# Editing a minibinder against a GreA/GreB C-terminal domain

The surface this binder covers is a patch of aromatic and aliphatic side chains, supplied by several strands, short helices and loops, with polar and charged residues around its rim. It belongs to a transcription elongation factor GreA/GreB C-terminal domain-containing protein from Bdellovibrionota, and the sequence shown may be just one domain of that protein.

Target sequence: MDDHIILVTKKDLLRISHVLSFQGSDEFESLELELDRAKVLENDCVPADLVTMNSKFQFLNLQDDKEMTISLVYPSDSNFAEGKISVLAPLGSALLGLRVGQSINWMFPDGQTKTLKITRMLYQPEESEDWHL

Starting binder: GEEEEEEEEKLFLKLLEAFANNPSKESFEIVEKIAKSKKKQKRMLKFWEKYKDDPIIELLFLSFFAFVNRLKRR

Modelled complex:
């Protein structure tokens, strides 16, 4: 129940909702539902370790100990080869609103579970006061 | 079959790149068909095992697996 409630900034909620309004597809219903249930944060209440739009962070795949660095971005800024992952992509949607130390688990078709843990926040626009992002 | 695998792997990669960068209704439908097929899932896992040390390919598959896991929650 509570594992579906993410934290989101008011700014990001409005901007993601705006982007979603142009998609014209129910394929993003899961993200829309997640945002509808989200706890909305004011600017002065944003934890420094929260995954927000345009943040850059590291996560660890616990099964193979591989660490990856990505930025969570809007679709127009997407560049998978540079690690800029769209919030509309399933990976990006799953990472939005997590904090350092939190994990997500996926069950693979072969029955194995893969666990991704947020390990480090490298850049967060809110912490850096980059309000134009 | 077992010989056209390189061509199929290139198509999977292009599909996953499009899906990870800017998913569309069409790409969701194609990926969903792959995710619901045991035969195609087995092919994707073999592809994953072959190339999982490449961090770009690993990230692409993580996006695919995030989607597959979402479907199972229904």
């Amino acid at each position: 129940m509570d594992d579906h409630i993410i934290l989101v900034t008011k700014k990001d909620l409005l901007r993601i909702s705006h982007v979603l309004s142009f998609q014209g597809s129910d394929e993003f219903e899961s993200l829309e539902l997640e945002l509808d249930r989200a706890k909305v944060l004011e600017n002065d209440c944003v934890p420094a370790d929260l995954v927000t739009m345009n943040s850059k962070f590291q996560f660890l795949n616990l099964q193979d100990d591989k660490e990856m660095t990505i930025s969570l971005v809007y679709p127009s800024d997407s560049n998978f080869a540079e690690g800029k992952i769209s919030v509309l992509a399933p990976l990006g949607s799953a990472l939005l609103g997590l904090r350092v130390g939190q994990s997500i688990n996926w069950m693979f078709p072969d029955g194995q579970t893969k666990t991704l843990k947020i390990t480090r926040m490298l850049y967060q626009p809110e912490e850096s006061e980059d309000w134009h992002l | 079959g077992e010989e056209e695998e390189e061509e199929e792997e290139k198509l999977f990669l292009k599909l996953l790149e499009a899906f990870a960068n800017n998913p569309s209704k069409e790409s969701f439908e194609i990926v969903e068909k792959i995710a619901k097929s045991k035969k195609k899932q087995k092919r994707m896992l073999k592809f994953w095992e072959k190339y999982k040390d490449d961090p770009i390919i690993e990230l692409l598959f993580l996006s695919f697996f995030a989607f597959v896991n979402r479907l199972k929650r229904r």

The binder is a helical protein of 74 residues. Its fourth helix lies across target F59, M68, F80, P90 and W106, while the end of its first helix meets target F80 and P90, and its third helix reaches target F108, P109 and D110.

All structures and binding outcomes here come from a prediction model, not from measurement. Each round edits the best design so far, called the parent sequence, and is compared with it. Edited positions always belong to the binder.

## Round 1: L59→W

Binder L59, in the fourth helix, sits among target F59, M68, I70 and F80. With tryptophan there, the design is far less likely to bind, by the model, and the edit is dropped. No reliable bound arrangement emerges, so there are no new contacts to read. The likely problem is size, since a rigid indole needs much more room than leucine.

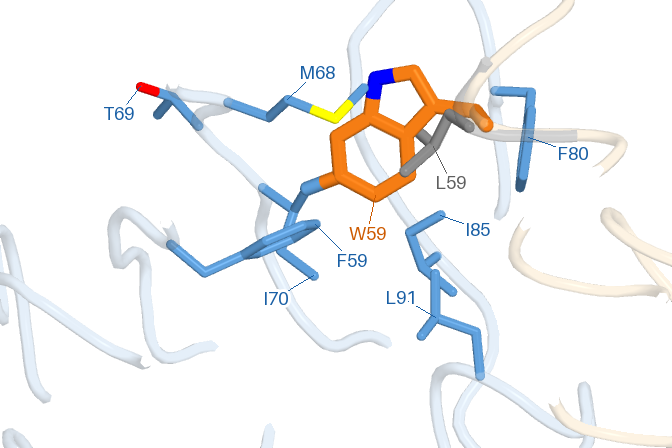
L59→W near target F59, M68, I70 and F80, with the old side chain in gray, the new one in orange and target residues in blue. Throughout, dashed lines are the polar contacts of just the one model drawn; the text follows the consensus of the predictions, so the two can differ.

## Round 2: F19→M

F19, in the binder's first helix, rests on target P90. Methionine is predicted to be neutral, and the parent sequence stays. M19 still touches P90, and binder F28 now joins it there. A flexible nonpolar chain seems an adequate substitute for the ring.

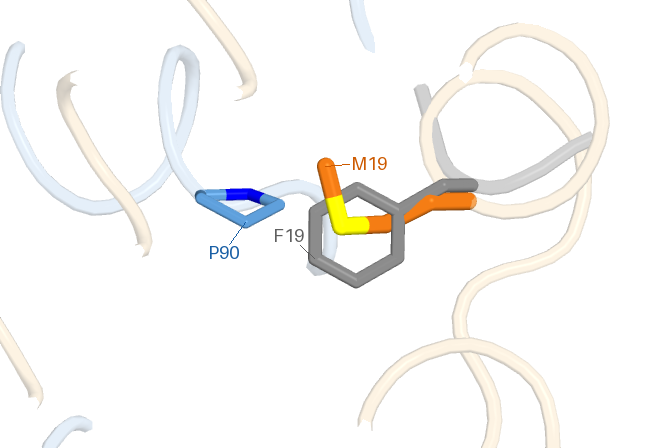
F19→M beside target P90.

## Round 3: D53→E

D53 lies in the loop before the binder's fourth helix and forms a salt bridge with target K66. The glutamate version scores level with the parent sequence and is not kept. E53 only grazes K66, which suggests that the salt bridge contributes little.

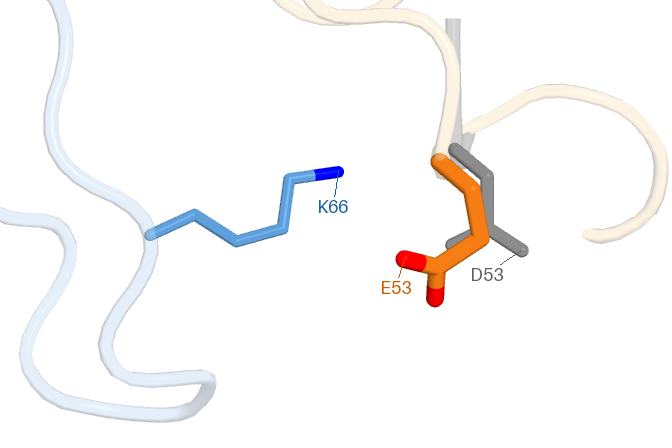
D53→E beside target K66.

## Round 4: E58→D

Binder E58, in the fourth helix, hydrogen-bonds to target N61, pairs with K66, touches M68 and sits near the like-charged D64. Predicted affinity is essentially unchanged with aspartate, so E58 stays. The shorter acid gives up N61 and K66 for a salt bridge with target K114, while remaining by M68 and D64. This polar rim appears to offer interchangeable partners.

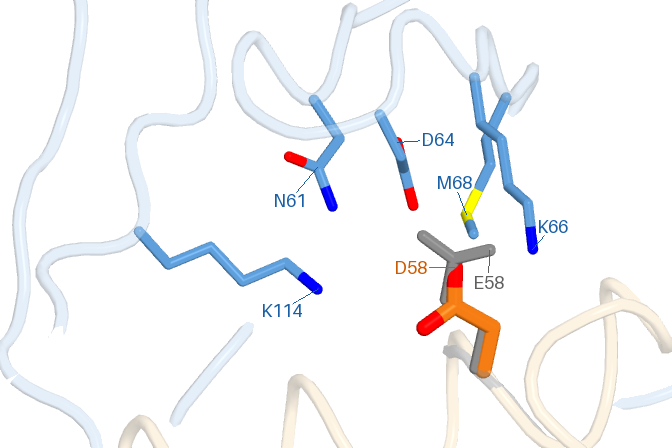
E58→D among target N61, D64, K66, M68 and K114.

## Round 5: F19→K

This time the phenylalanine lying on target P90 becomes lysine. The edit is predicted to be deleterious and is discarded. The model cannot place this binder with confidence. Since methionine is tolerated, the trouble is probably the charge brought up against a nonpolar proline, more than the loss of the ring.

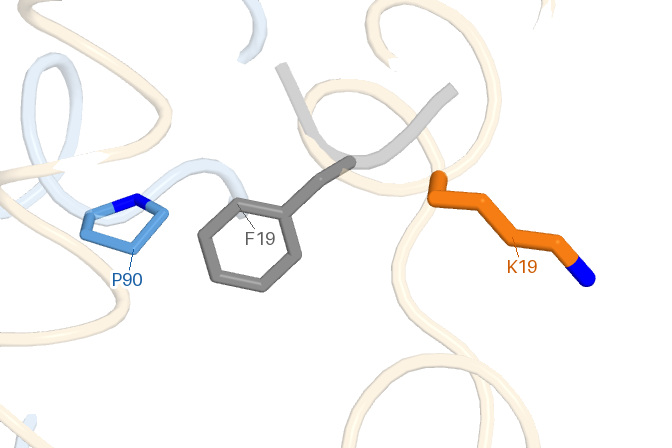
F19→K with target P90.

## Round 6: N69→W

N69, late in the binder's fourth helix, touches target W106 and hydrogen-bonds to the backbone of M107. Tryptophan is neither superior nor inferior by the score, and is not adopted. It lies against both W106 and M107 but loses the hydrogen bond, so the added packing may simply offset that loss.

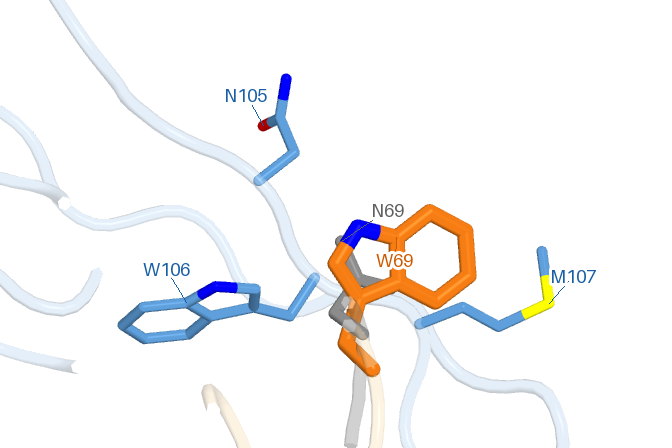
N69→W alongside target W106 and M107.

## Round 7: F19→Y

Here a hydroxyl is added to the binder ring that covers target P90. Predicted affinity is higher, and this design becomes the parent sequence. Y19 keeps the proline contact, reaches target E27 and hydrogen-bonds to it. Binder E17 and S63 also come against target F80, although some contacts of binder N21, P23 and F28 lapse.

Tyrosine plausibly suits a spot where nonpolar surface borders an acid. The E27 bond does not persist in later parent sequences, though, so it may not be the whole explanation.

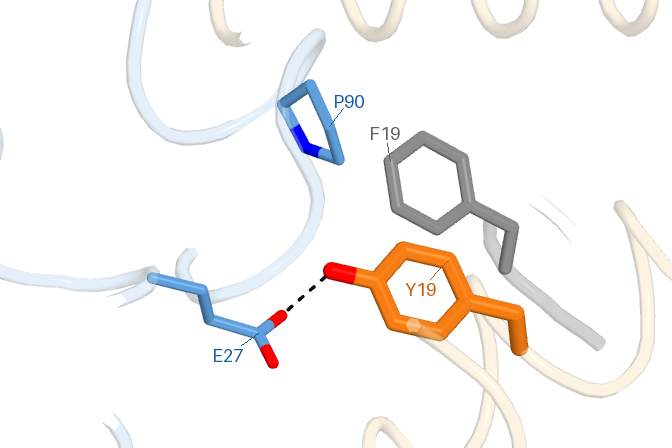
F19→Y with target E27 and P90.

## Round 8: L59→E

In the new parent sequence, binder L59 is surrounded by target M68, I70, F80 and I85. The glutamate variant scores far below it and is rejected. As with tryptophan, the model finds no dependable complex. Burying a carboxylate among these side chains would strip away its water without offering a partner, so this site seems to need both the right size and nonpolar character.

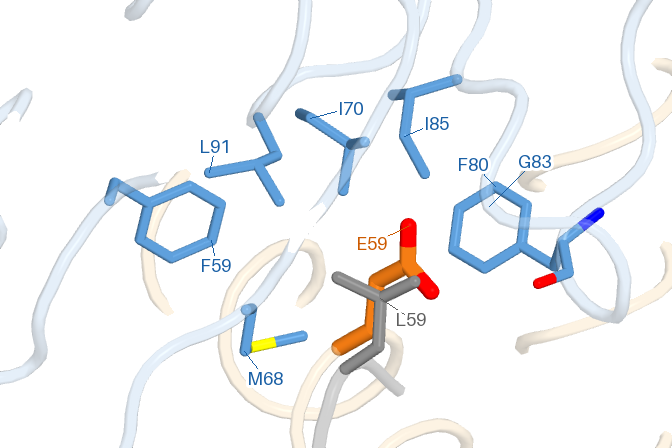
L59→E amid target M68, I70, F80 and I85.

## Round 9: S63→N

S63, midway along the binder's fourth helix, touches only target F80. Asparagine makes the design more likely to bind, by the model, and is carried forward. N63 keeps F80, extends to target P90 and L91, and hydrogen-bonds to the L91 backbone. Binder L62 also gains L91, and binder W48 picks up target F108.

The longer side chain probably fills space that serine leaves open while satisfying a backbone polar group. Even a largely hydrophobic patch can have a place for a well-aimed amide.

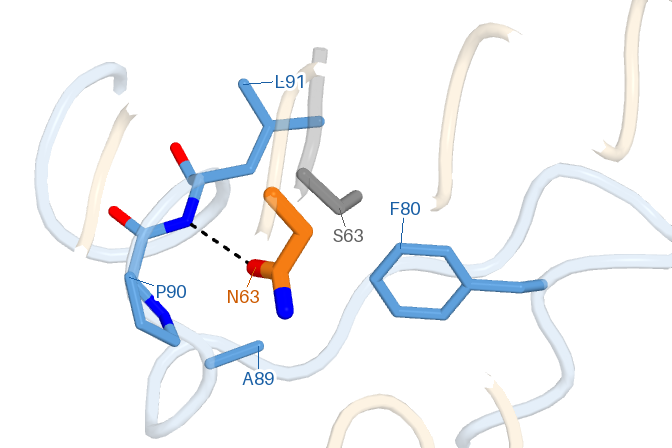
S63→N with target F80, P90 and L91.

## Round 10: Y19→Q/N63→T

Binder Y19 lies on target P90, while N63 contacts target F80, P90 and L91 and bonds to the L91 backbone. With both replaced, predicted affinity is far lower, and the parent sequence stands. Q19 makes no lasting contact with the target, and T63 retains only P90. Both edits thin out the packing around the proline, and the L91 bond is gone, but the blame cannot be divided between them.

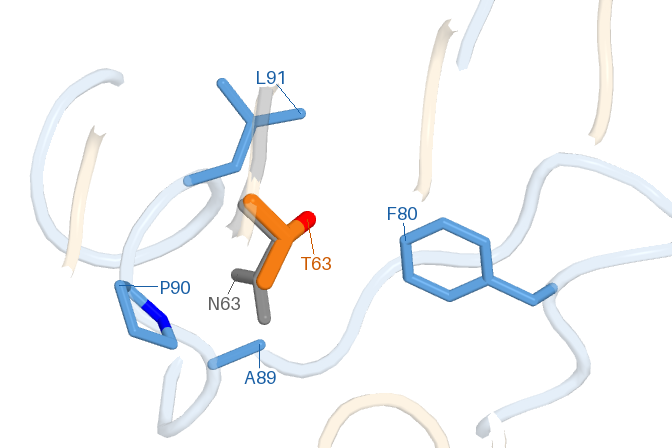
N63→T, one edit of the pair, with target F80, P90 and L91.

## Round 11: A20→L

A20, near the end of the binder's first helix, touches target F80. Leucine scores about the same and is left out. It still meets just F80, and small shifts elsewhere go both ways: binder E17 gains F80, for example, while Y19 loses target P90. There seems to be room for a larger side chain but little reward for one.

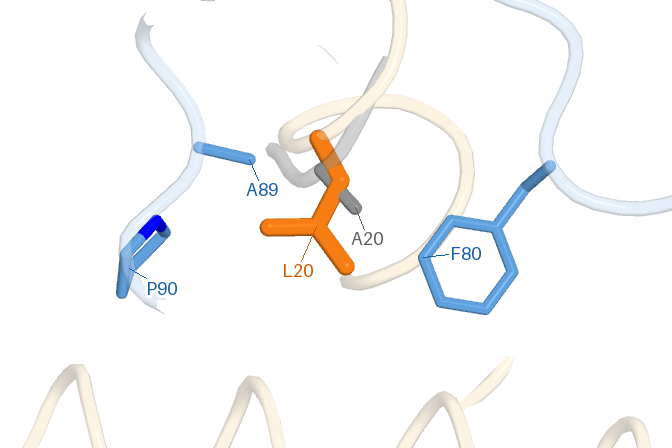
A20→L near target F80, A89 and P90.

## Round 12: R74→L

R74, the binder's last residue, only brushes target D26. The change to leucine is predicted to be neutral, and arginine is retained. L74 has no consistent partner, and a salt bridge from binder R73 to target D2 disappears. The tail probably does little to hold the complex together.

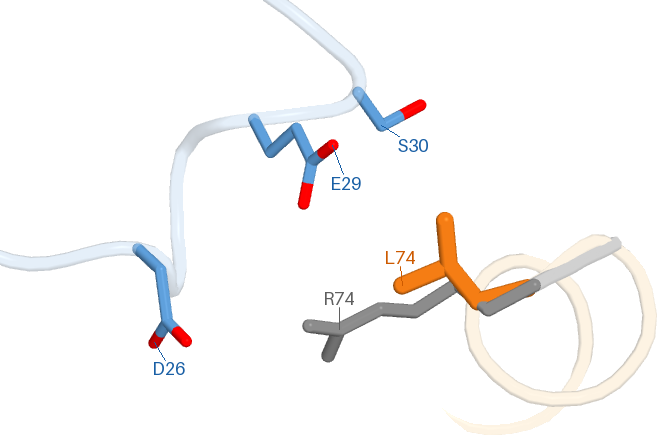
R74→L near target D26, E29 and S30.

## Round 13: N63→G

This edit removes the binder side chain that sits against target F80, P90 and L91 and bonds to the L91 backbone. The result is far inferior by the score, so N63 stays. Glycine hardly reaches P90 or L91, and the F80 contact and hydrogen bond vanish.

As a single edit, this supports the importance of position 63 more cleanly than round 10 does. Glycine also tends to destabilize helices, which may add to the cost of the empty space.

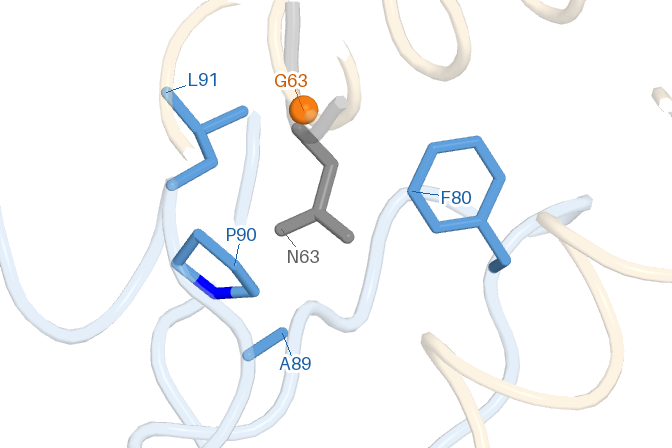
N63→G with target F80, P90 and L91.

## Round 14: K52→E

K52, in the loop after the binder's third helix, hydrogen-bonds through its backbone to target K66. Reversing its charge leaves predicted affinity about where it was, and the edit is not kept. E52 makes the same bond, as one would expect of a contact that does not use the side chain.

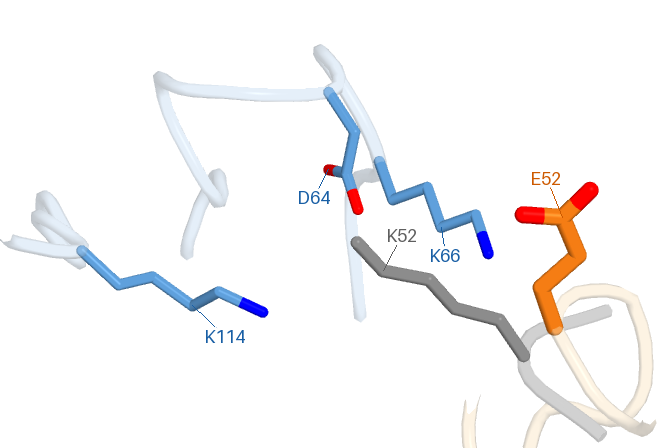
K52→E near target D64, K66 and K114.

## Round 15: Q41→M/A66→L

Binder Q41, in the third helix, touches target P109, and binder A66, in the fourth, touches target P90 and W106. The double edit scores far above the parent sequence and takes its place. M41 and L66 keep those same partners. Elsewhere, binder P23 gains target F28 and L88, while binder L62 loses target L91.

Leucine may fill the space between P90 and W106 more fully than alanine, and methionine may suit the proline ring better than a polar amide. Neither edit is tested alone, so the credit belongs to the pair.

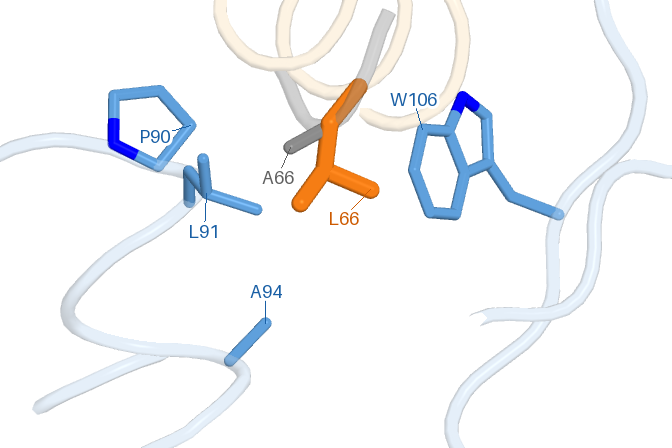
A66→L, one edit of the pair, with target P90, L91, A94 and W106.

## Round 16: E58→Y

By now binder E58 touches target M68 and remains near the acidic D64. With tyrosine the design is about as likely to bind, by the model, and the parent sequence is unchanged. Y58 hydrogen-bonds to target N61 and D64 and lies against D64, K66 and M68. These contacts look attractive but bring no predicted gain, which fits the tolerance seen with aspartate.

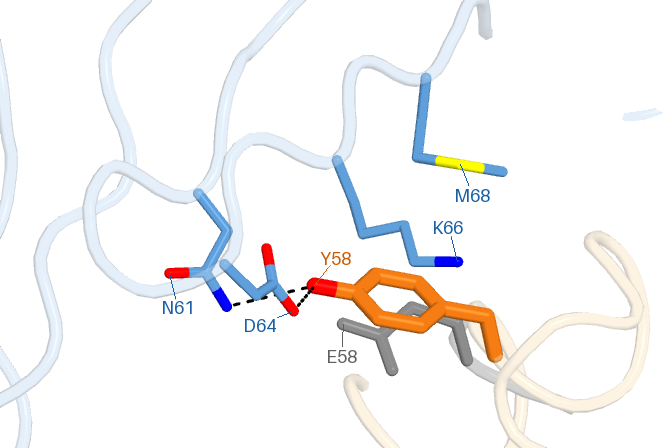
E58→Y among target N61, D64, K66 and M68.

## Round 17: N21→E/L59→I

N21, at the end of the binder's first helix, hydrogen-bonds to target S78 and to the backbone of N79 and F80. Binder L59 nestles among target F59, M68, I70 and F80. Together the edits are predicted to be deleterious, and both are dropped.

E21 keeps the bonds to S78 and F80, though not the one to N79. I59 holds on to F80 alone, and binder N63 loses its F80 contact. Isoleucine's branching may fit this site poorly, in line with the earlier sensitivity of position 59, but the glutamate could contribute too.

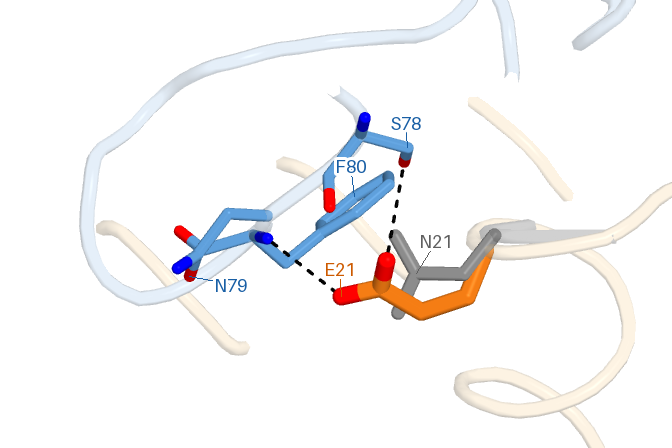
N21→E, one edit of the pair, with target S78, N79 and F80.

## Round 18: L60→F

L60, in the binder's fourth helix, leans on target F80. Phenylalanine scores on a par with it and is not taken up. F60 has the same partner and finds no other, so an aromatic ring apparently offers nothing beyond what leucine supplies.

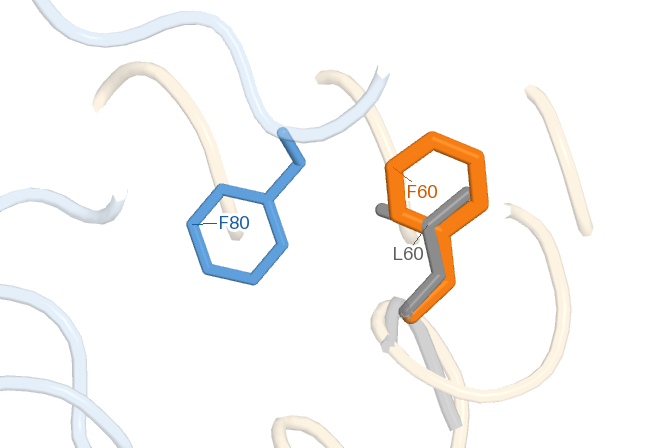
L60→F beside target F80.

## The resulting design

The best design overall is the one from round 15, carrying F19→Y/Q41→M/S63→N/A66→L. It scores far above the starting binder and its interface is modelled with confidence, though whether it really binds is unknown.

Final binder: GEEEEEEEEKLFLKLLEAYANNPSKESFEIVEKIAKSKKKMKRMLKFWEKYKDDPIIELLFLNFFLFVNRLKRR

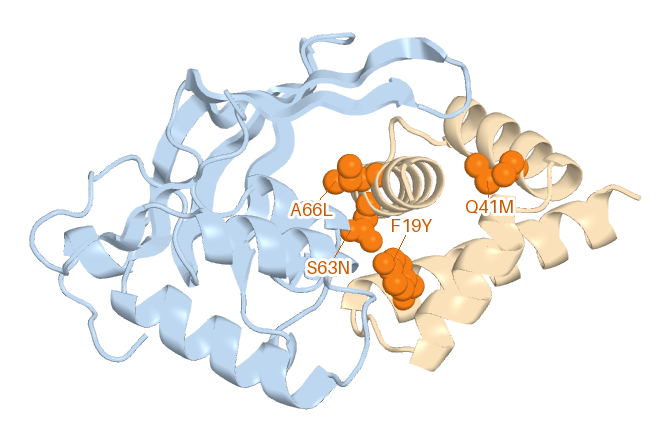
The whole final complex, with the target in pale blue, the binder in pale orange and the side chains that differ from the start as orange spheres.

## What this target wants from a binder

The predictions favor a closely fitted fourth helix. At binder position 59 they favor leucine, set among target F59, M68, I70 and F80. At 63 they favor asparagine, which fills the space by target F80 and P90 and bonds to the L91 backbone. Leucine at 66, against target P90 and W106, is favored together with methionine at 41, against target P109. Position 19 does best with tyrosine on target P90, and phenylalanine or methionine is workable.

Binder W48, L62, F65 and F67 add hydrophobic packing in the models, but they are never edited, so their importance is untested.

The predictions argue against a bulky ring or an acid at 59, lysine at 19 and glycine at 63, and also against the pairs Y19→Q/N63→T and N21→E/L59→I. The edits tried at 20, 52, 53, 58, 60, 69 and 74 make little predicted difference. On this surface the model favors snug packing and a well-placed backbone hydrogen bond over extra contacts at the rim.